The target is a bacterial DUF433 domain-containing protein.

Target sequence: MENSRITFDPARMRGQACIRNLRIPVATVVRCVASRMTMPEILAAYPELEEADIDAALQYAATLTEDRVIPLVQTPS

Starting minibinder: SEEELYREFREELAKVFKKLIKELKKKLSDPKEILIEAMNKAMDILEKNPKFKKIFEEEPYDEIAEIEAEVYRAFEEELENQ

All structures and effects on binding described here are computational predictions, not laboratory measurements.

## Round 1: M43Q

M43Q, in the binder's second helix, scored below the starting design, which remained the incumbent. The substitution exchanged a hydrophobic side chain for a polar amide of similar length. Neither design could be placed reliably on the target, so there were no contacts to explain the difference.

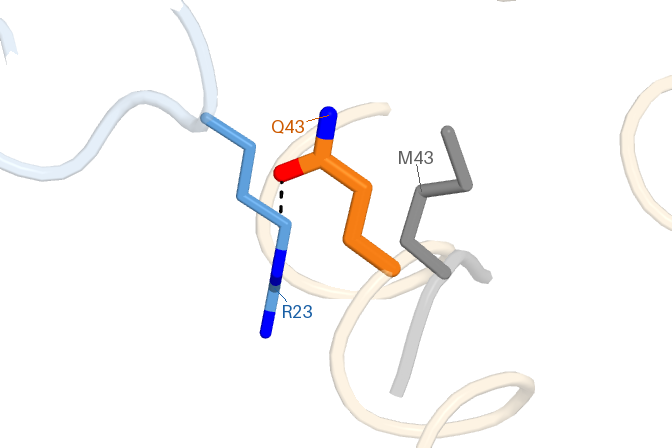
M43Q is shown with target R23, with the old side chain in gray, the new one in orange and the target in blue. Here and below, any dashes link polar atoms that lie close in one sampled model; some don't hold up in repeat predictions, and the text doesn't count them.

## Round 2: E47Y

With E47Y, a turn further along the same helix, the design ranked lower than the incumbent. An acid gave way to an aromatic ring, but the binding mode stayed uncertain and offered no structural explanation.

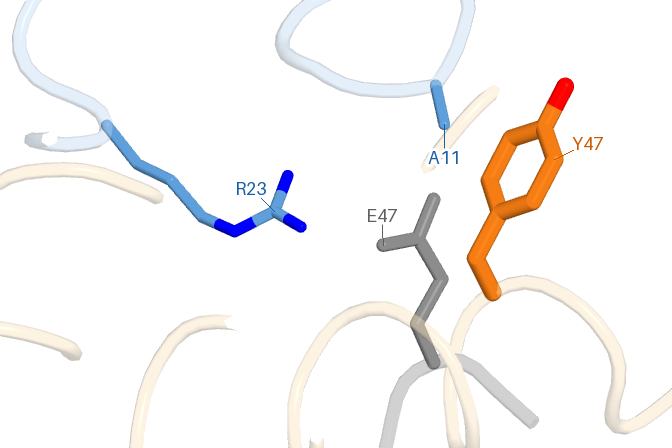
E47Y is shown with target A11 and R23.

## Round 3: Y61L

Y61L, in the fourth helix, outperformed the incumbent in silico by a wide margin and was carried forward. The binder now took up a defined position, with its L61 packed against target M13, R14 and Q16. Leucine suits methionine and the aliphatic stems of arginine and glutamine, and it probably fitted a space where the larger, more rigid tyrosine could not settle.

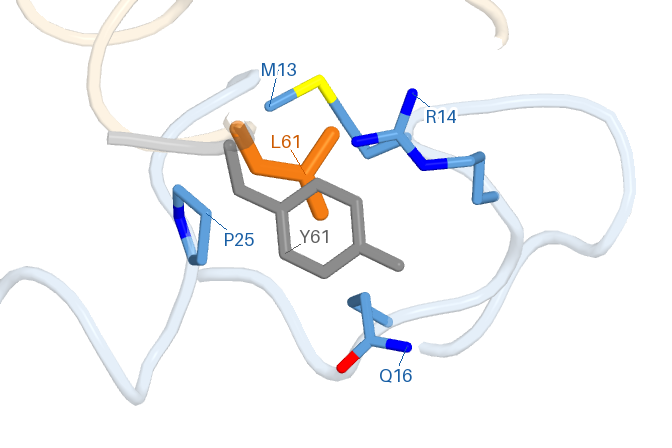
Y61L is shown with target M13, R14, Q16 and P25.

## Round 4: E57D + P60E

The pair E57D + P60E scored below the new incumbent. Binder position 57, in the third helix, kept its backbone hydrogen bond to target R14 despite the shorter side chain. In the following loop, P60 had grazed that arginine, whereas E60 made no lasting contact. Binder R73 gained packing against target A45. Losing proline may have loosened the loop, but the substitutions were not tested separately.

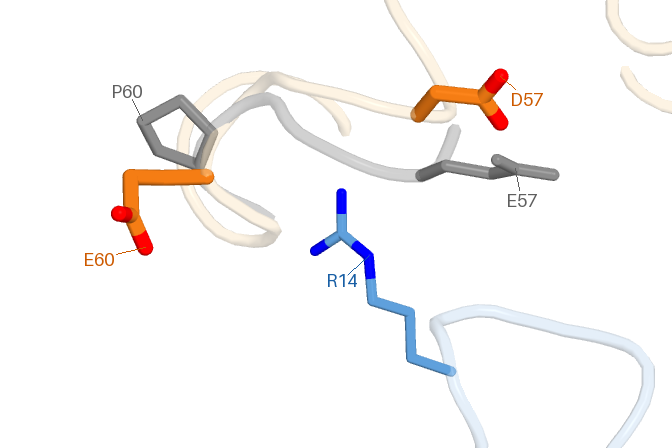
E57D + P60E is shown with target R14.

## Round 5: E47V

The E47V variant was predicted to bind far more weakly than the incumbent. Binder E47 had formed a salt bridge with target R23, and with valine the complex no longer had a well-defined arrangement. Valine cannot pair with a charge, and its branching near the backbone is unfavorable in a helix. Either could have contributed.

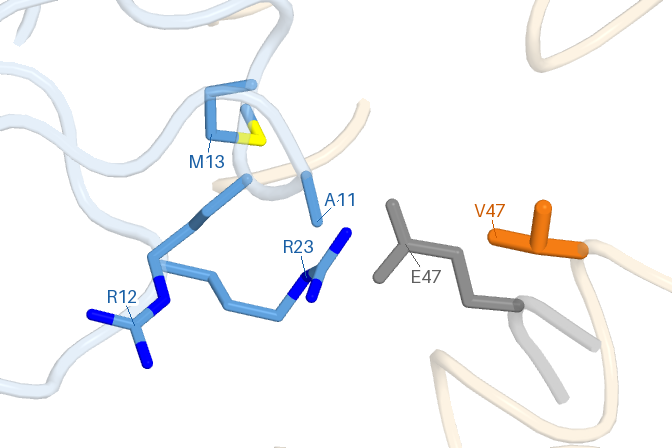
E47V is shown with target A11, R12, M13 and R23.

## Round 6: E76F

E76F, late in the fourth helix, ranked far lower than the incumbent. Binder E76 had only brushed target P47, while F76 packed against it. Aromatic rings often sit well on proline, so the contacts do not explain this loss. An added contact need not improve the design as a whole.

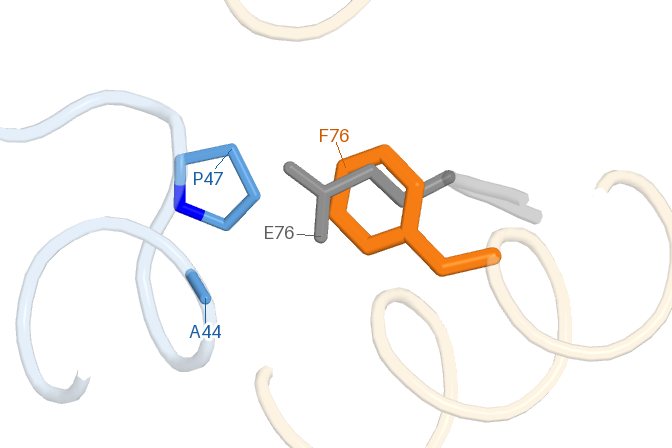
E76F is shown with target A44 and P47, with the old binder laid onto the new pose.

## Round 7: L61D + A65V

Together, L61D + A65V in the fourth helix underperformed the incumbent in silico. Binder D61 still touched target M13, and formed a salt bridge with R14 and a hydrogen bond to Q16. Binder V65 packed against target I24 and Y46, which alanine had only skimmed.

Elsewhere, however, the binder lost the hydrogen bonds from its F56 backbone to target R14 and from its D62 to target T28, along with the packing of its I64 against target M13. The local gains may have come at the expense of the surrounding fit, though neither substitution can be blamed alone.

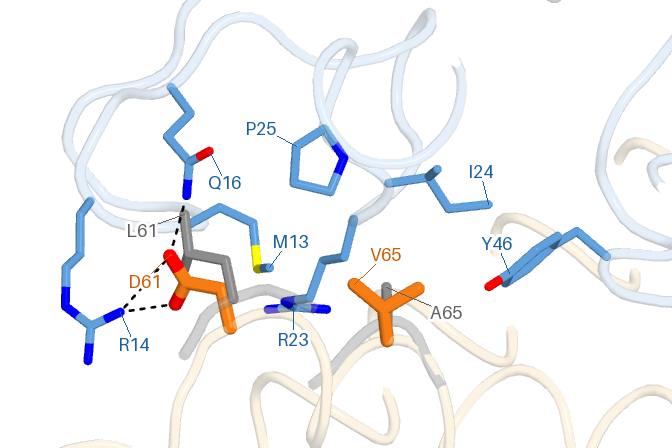
L61D + A65V is shown with target M13, R14, Q16, R23, I24, P25 and Y46.

## Round 8: E59A

E59A, in the loop before the fourth helix, scored below the incumbent. Alanine preserved the backbone hydrogen bond to target R14, which does not require an acidic side chain. Binder I55 gained a backbone hydrogen bond to the same arginine, while binder D44 lost its salt bridge with target R12. That exchange may have been unfavorable.

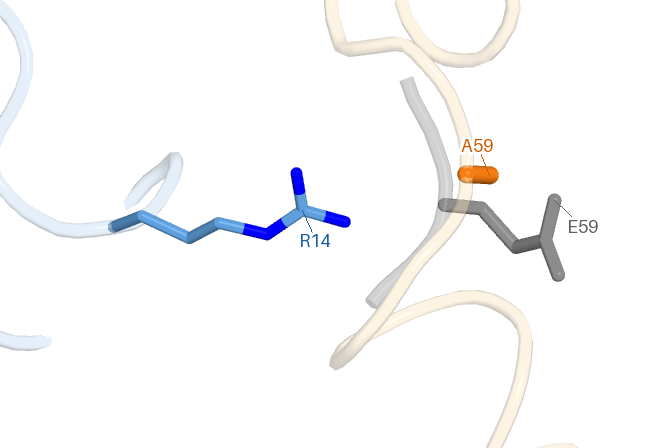
E59A is shown with target R14.

## Round 9: N40H

With N40H in the second helix, the design ranked far lower than the incumbent. Binder N40 had hydrogen-bonded to the backbone of target N21, and the histidine variant found no reliable placement. A backbone partner has little freedom to adjust, so the bulkier ring may have been unable to reproduce the amide's geometry.

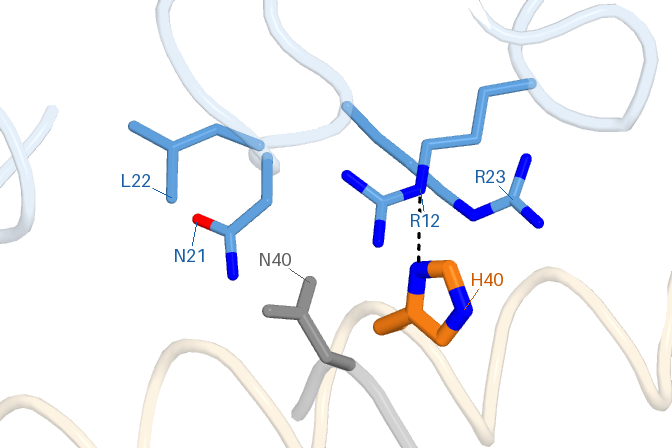
N40H is shown with target R12, N21, L22 and R23.

## Round 10: A69K

A69K, midway along the fourth helix, gave a design predicted to bind much more weakly than the incumbent. Binder A69 had rested against target Y46, but with lysine the binding mode became uncertain. A long, charged chain was probably hard to accommodate where a methyl group had met the ring.

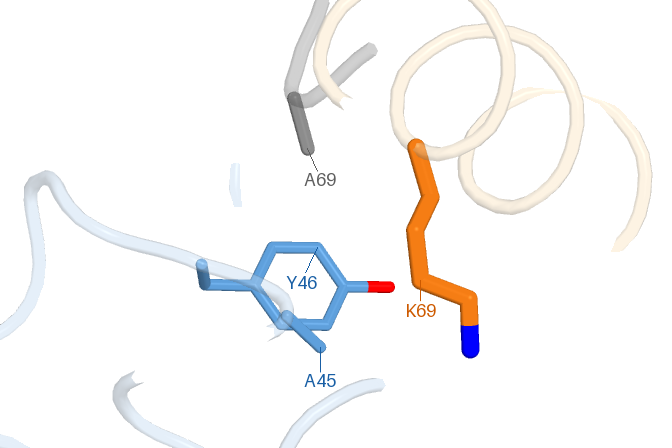
A69K is shown with target A45 and Y46.

## Round 11: E68W

The neighboring substitution E68W scored far below the incumbent. Binder E68 had lain close to the like charge of target E48, yet replacing it left the binder without a dependable position. Any relief from repulsion was apparently outweighed, perhaps by tryptophan's bulk or by the loss of an acid facing an arginine-rich site.

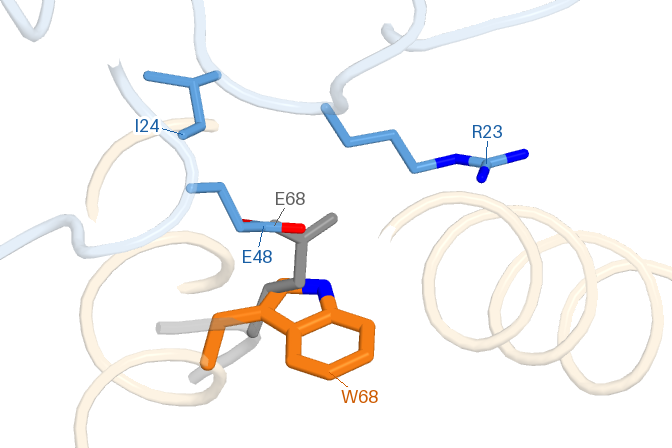
E68W is shown with target R23, I24 and E48, with the variant laid onto the earlier design's pose.

## Round 12: E47W

E47W underperformed the incumbent heavily in silico. In place of the salt bridge to target R23, binder W47 made only glancing contact with target A11. Binder D44 also lost its bridge to target R12, although binder R73 and E76 gained packing against target A45 and P47, respectively. As with valine, the result suggested that this incumbent benefited more from charge than from hydrophobic surface here.

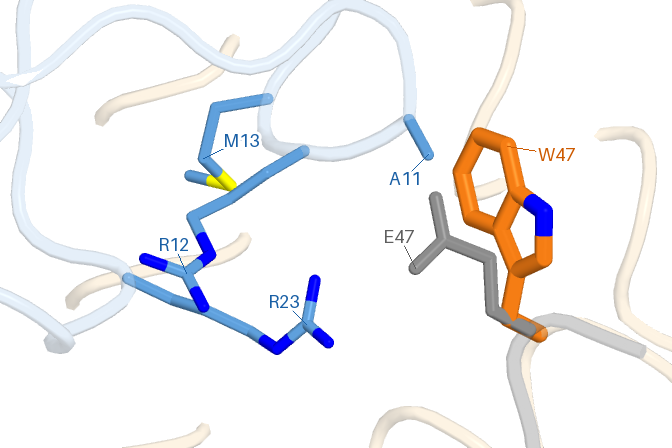
E47W is shown with target A11, R12, M13 and R23.

## Round 13: N40T

The N40T variant ranked lower than the incumbent. Binder T40 packed against target N21 but lacked the hydrogen bond to its backbone. New contacts did not compensate: binder I36 and A65 packed against target E48 and I24, respectively, and binder E47 hydrogen-bonded to the backbone of target M13. Taken with N40H, this suggested that asparagine's particular reach and shape mattered.

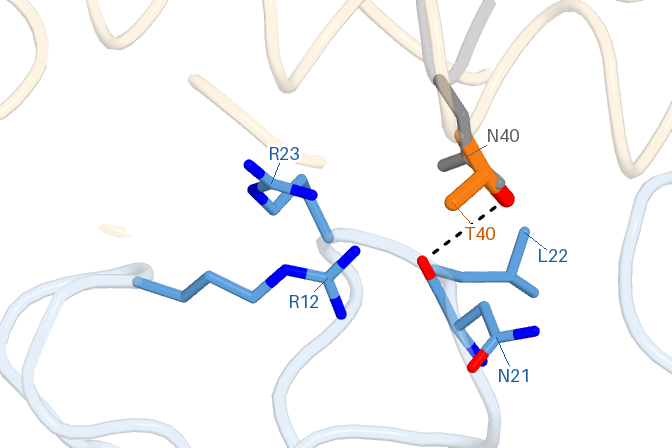
N40T is shown with target R12, N21, L22 and R23.

## Round 14: M39K + E59A

M39K + E59A was predicted to bind more tightly than the incumbent, and both substitutions were carried forward alongside Y61L. In the second helix, binder M39 had hardly reached target E48. K39 formed a salt bridge with it and a hydrogen bond to the backbone of target L22. Binder A59 kept the backbone bond to target R14, joined again by binder I55.

Binder I36 gained packing against target E48. Target R23 lost its salt bridges to binder D44 and E47 but gained packing from binder E68, which no longer sat close to target E48. Since E59A alone had scored below the same incumbent, the gain probably came from M39K, alone or through the combination. Lysine supplied a complementary charge to an acidic spot on the target.

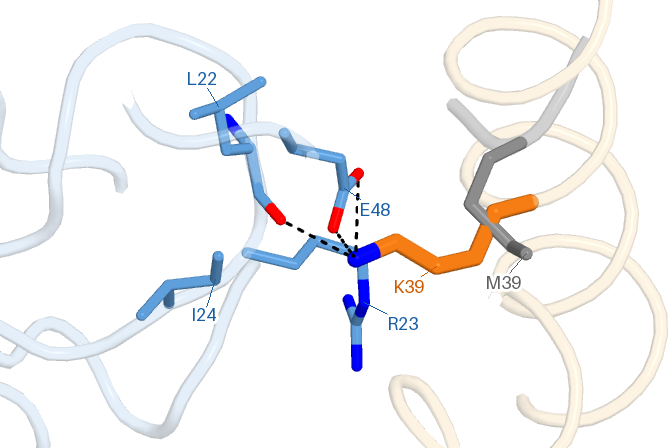
M39K is shown with target L22, R23, I24 and E48.

## Round 15: E68Q + A69F

Against the new incumbent, E68Q + A69F ranked far lower. Binder E68 had packed along target R23 and formed a salt bridge with it, while binder A69 lay against target Y46. The variant had no clear binding mode. Lost charge and added bulk were both plausible causes, which this round could not separate.

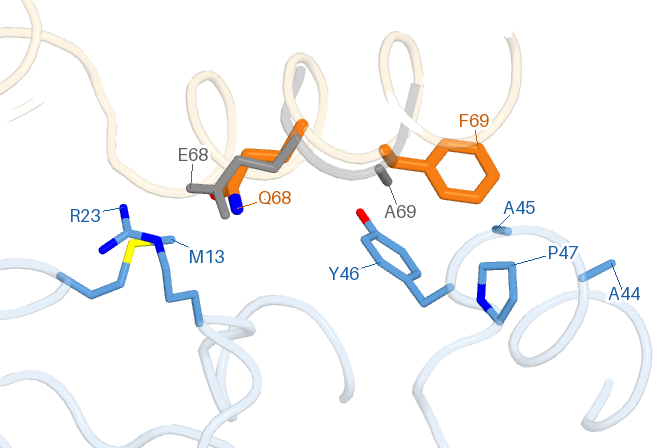
E68Q + A69F is shown with target M13, R23, A44, A45, Y46 and P47, with the variant laid onto the earlier design's pose.

## Round 16: E68Q

On its own, E68Q scored far below the incumbent, again without a reliable placement. Glutamine is close to glutamate in size and shape but is neutral, which pointed to the salt bridge with target R23 as the important feature. A need for charge would also fit E68W. This substitution was enough for a large loss, leaving the effect of A69F unknown.

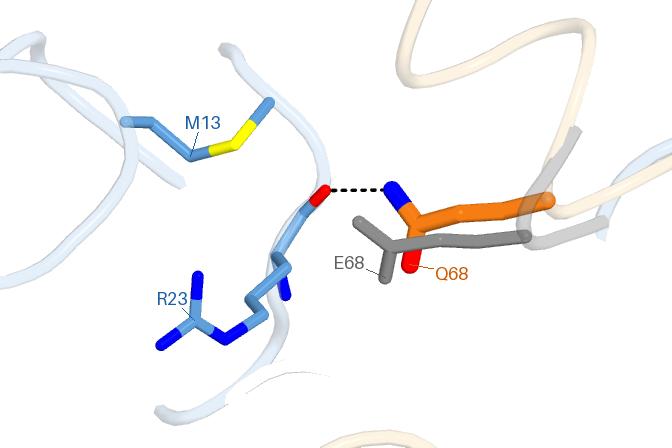
E68Q is shown with target M13 and R23.

## Round 17: R10E + K18R

R10E + K18R, both in the first helix, underperformed the incumbent in silico. Neither position made persistent contact with the target before or after. Even so, binder D44 and E47 regained salt bridges with target R23, binder K32 lost its packing against target E48, and target L22 lost both packing from binder I36 and the hydrogen bond from binder K39. The effect was presumably indirect, perhaps through overall charge or helix packing.

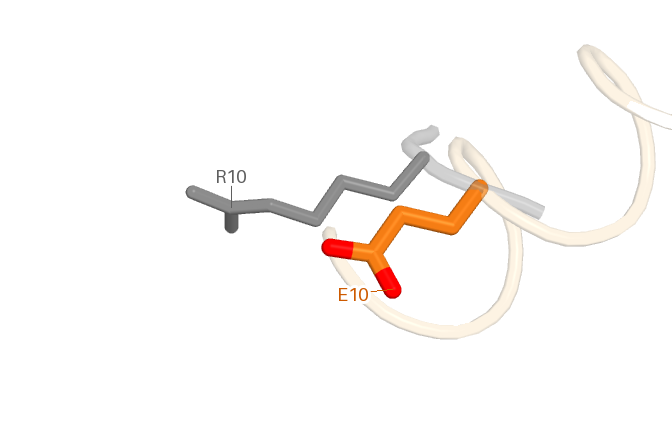
R10E is shown with the old binder laid onto the new pose and no target residue near enough to draw.

## Round 18: D44Q + A69M

With D44Q + A69M, the binder was expected to bind far more weakly than the incumbent. Binder D44 had formed a salt bridge with target R12, and binder A69 had contacted target Y46. The variant could not be positioned with confidence. Crowding at position 69 would fit the other variants there, but neutralizing D44 may also have contributed.

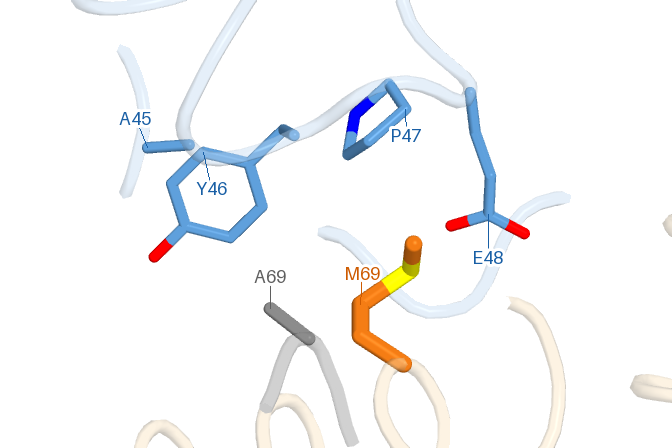
A69M is shown with target A45, Y46, P47 and E48.

## What the predictions favor

The best design overall was the incumbent from round 14, carrying M39K + E59A + Y61L. It ranked far higher than the starting design and had a confidently predicted interface.

Final sequence: SEEELYREFREELAKVFKKLIKELKKKLSDPKEILIEAKNKAMDILEKNPKFKKIFEEAPLDEIAEIEAEVYRAFEEELENQ

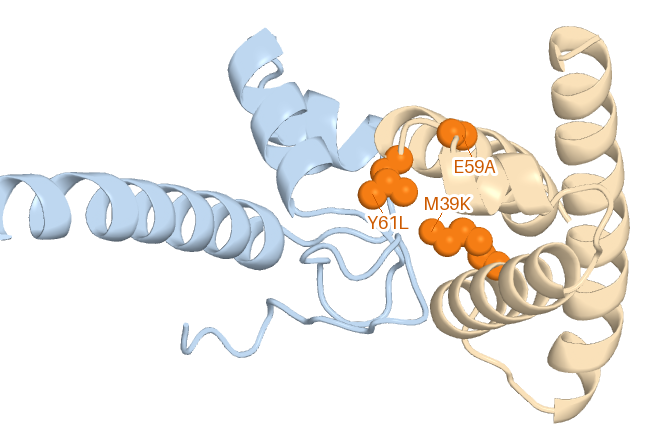
The final complex is shown with the target in pale blue, the binder in pale orange and the side chains that differ from the start as orange spheres.

The predictions favor a moderately sized aliphatic side chain at binder position 61, where leucine lay against target M13, R14 and Q16. They also favor matched charges: binder K39 with target E48, and binder E68 with target R23. Binder D44 and D62 paired with target R12 and R31, respectively, although neither was substituted alone. Asparagine was preferred at binder position 40, where it reached the backbone of target N21, and a small side chain appeared best at position 69, against target Y46.

Around these positions, the backbone of the binder's third helix and adjoining loop held target R14. Binder M43 and I64 packed against target R23 and M13, respectively, while binder K32, I36, Y72, R73 and E76 covered the target patch around P47 and E48.

The predictions argue against removing the acid at binder position 68, enlarging position 69, or placing aromatic rings at positions 40, 47, 68 or 76. Glutamate also ranked higher than every replacement tried at position 47, even though its salt bridge was absent from the final complex. Several variants gained contacts and still ranked lower, so a new contact is best judged together with what it displaces across the rest of the interface.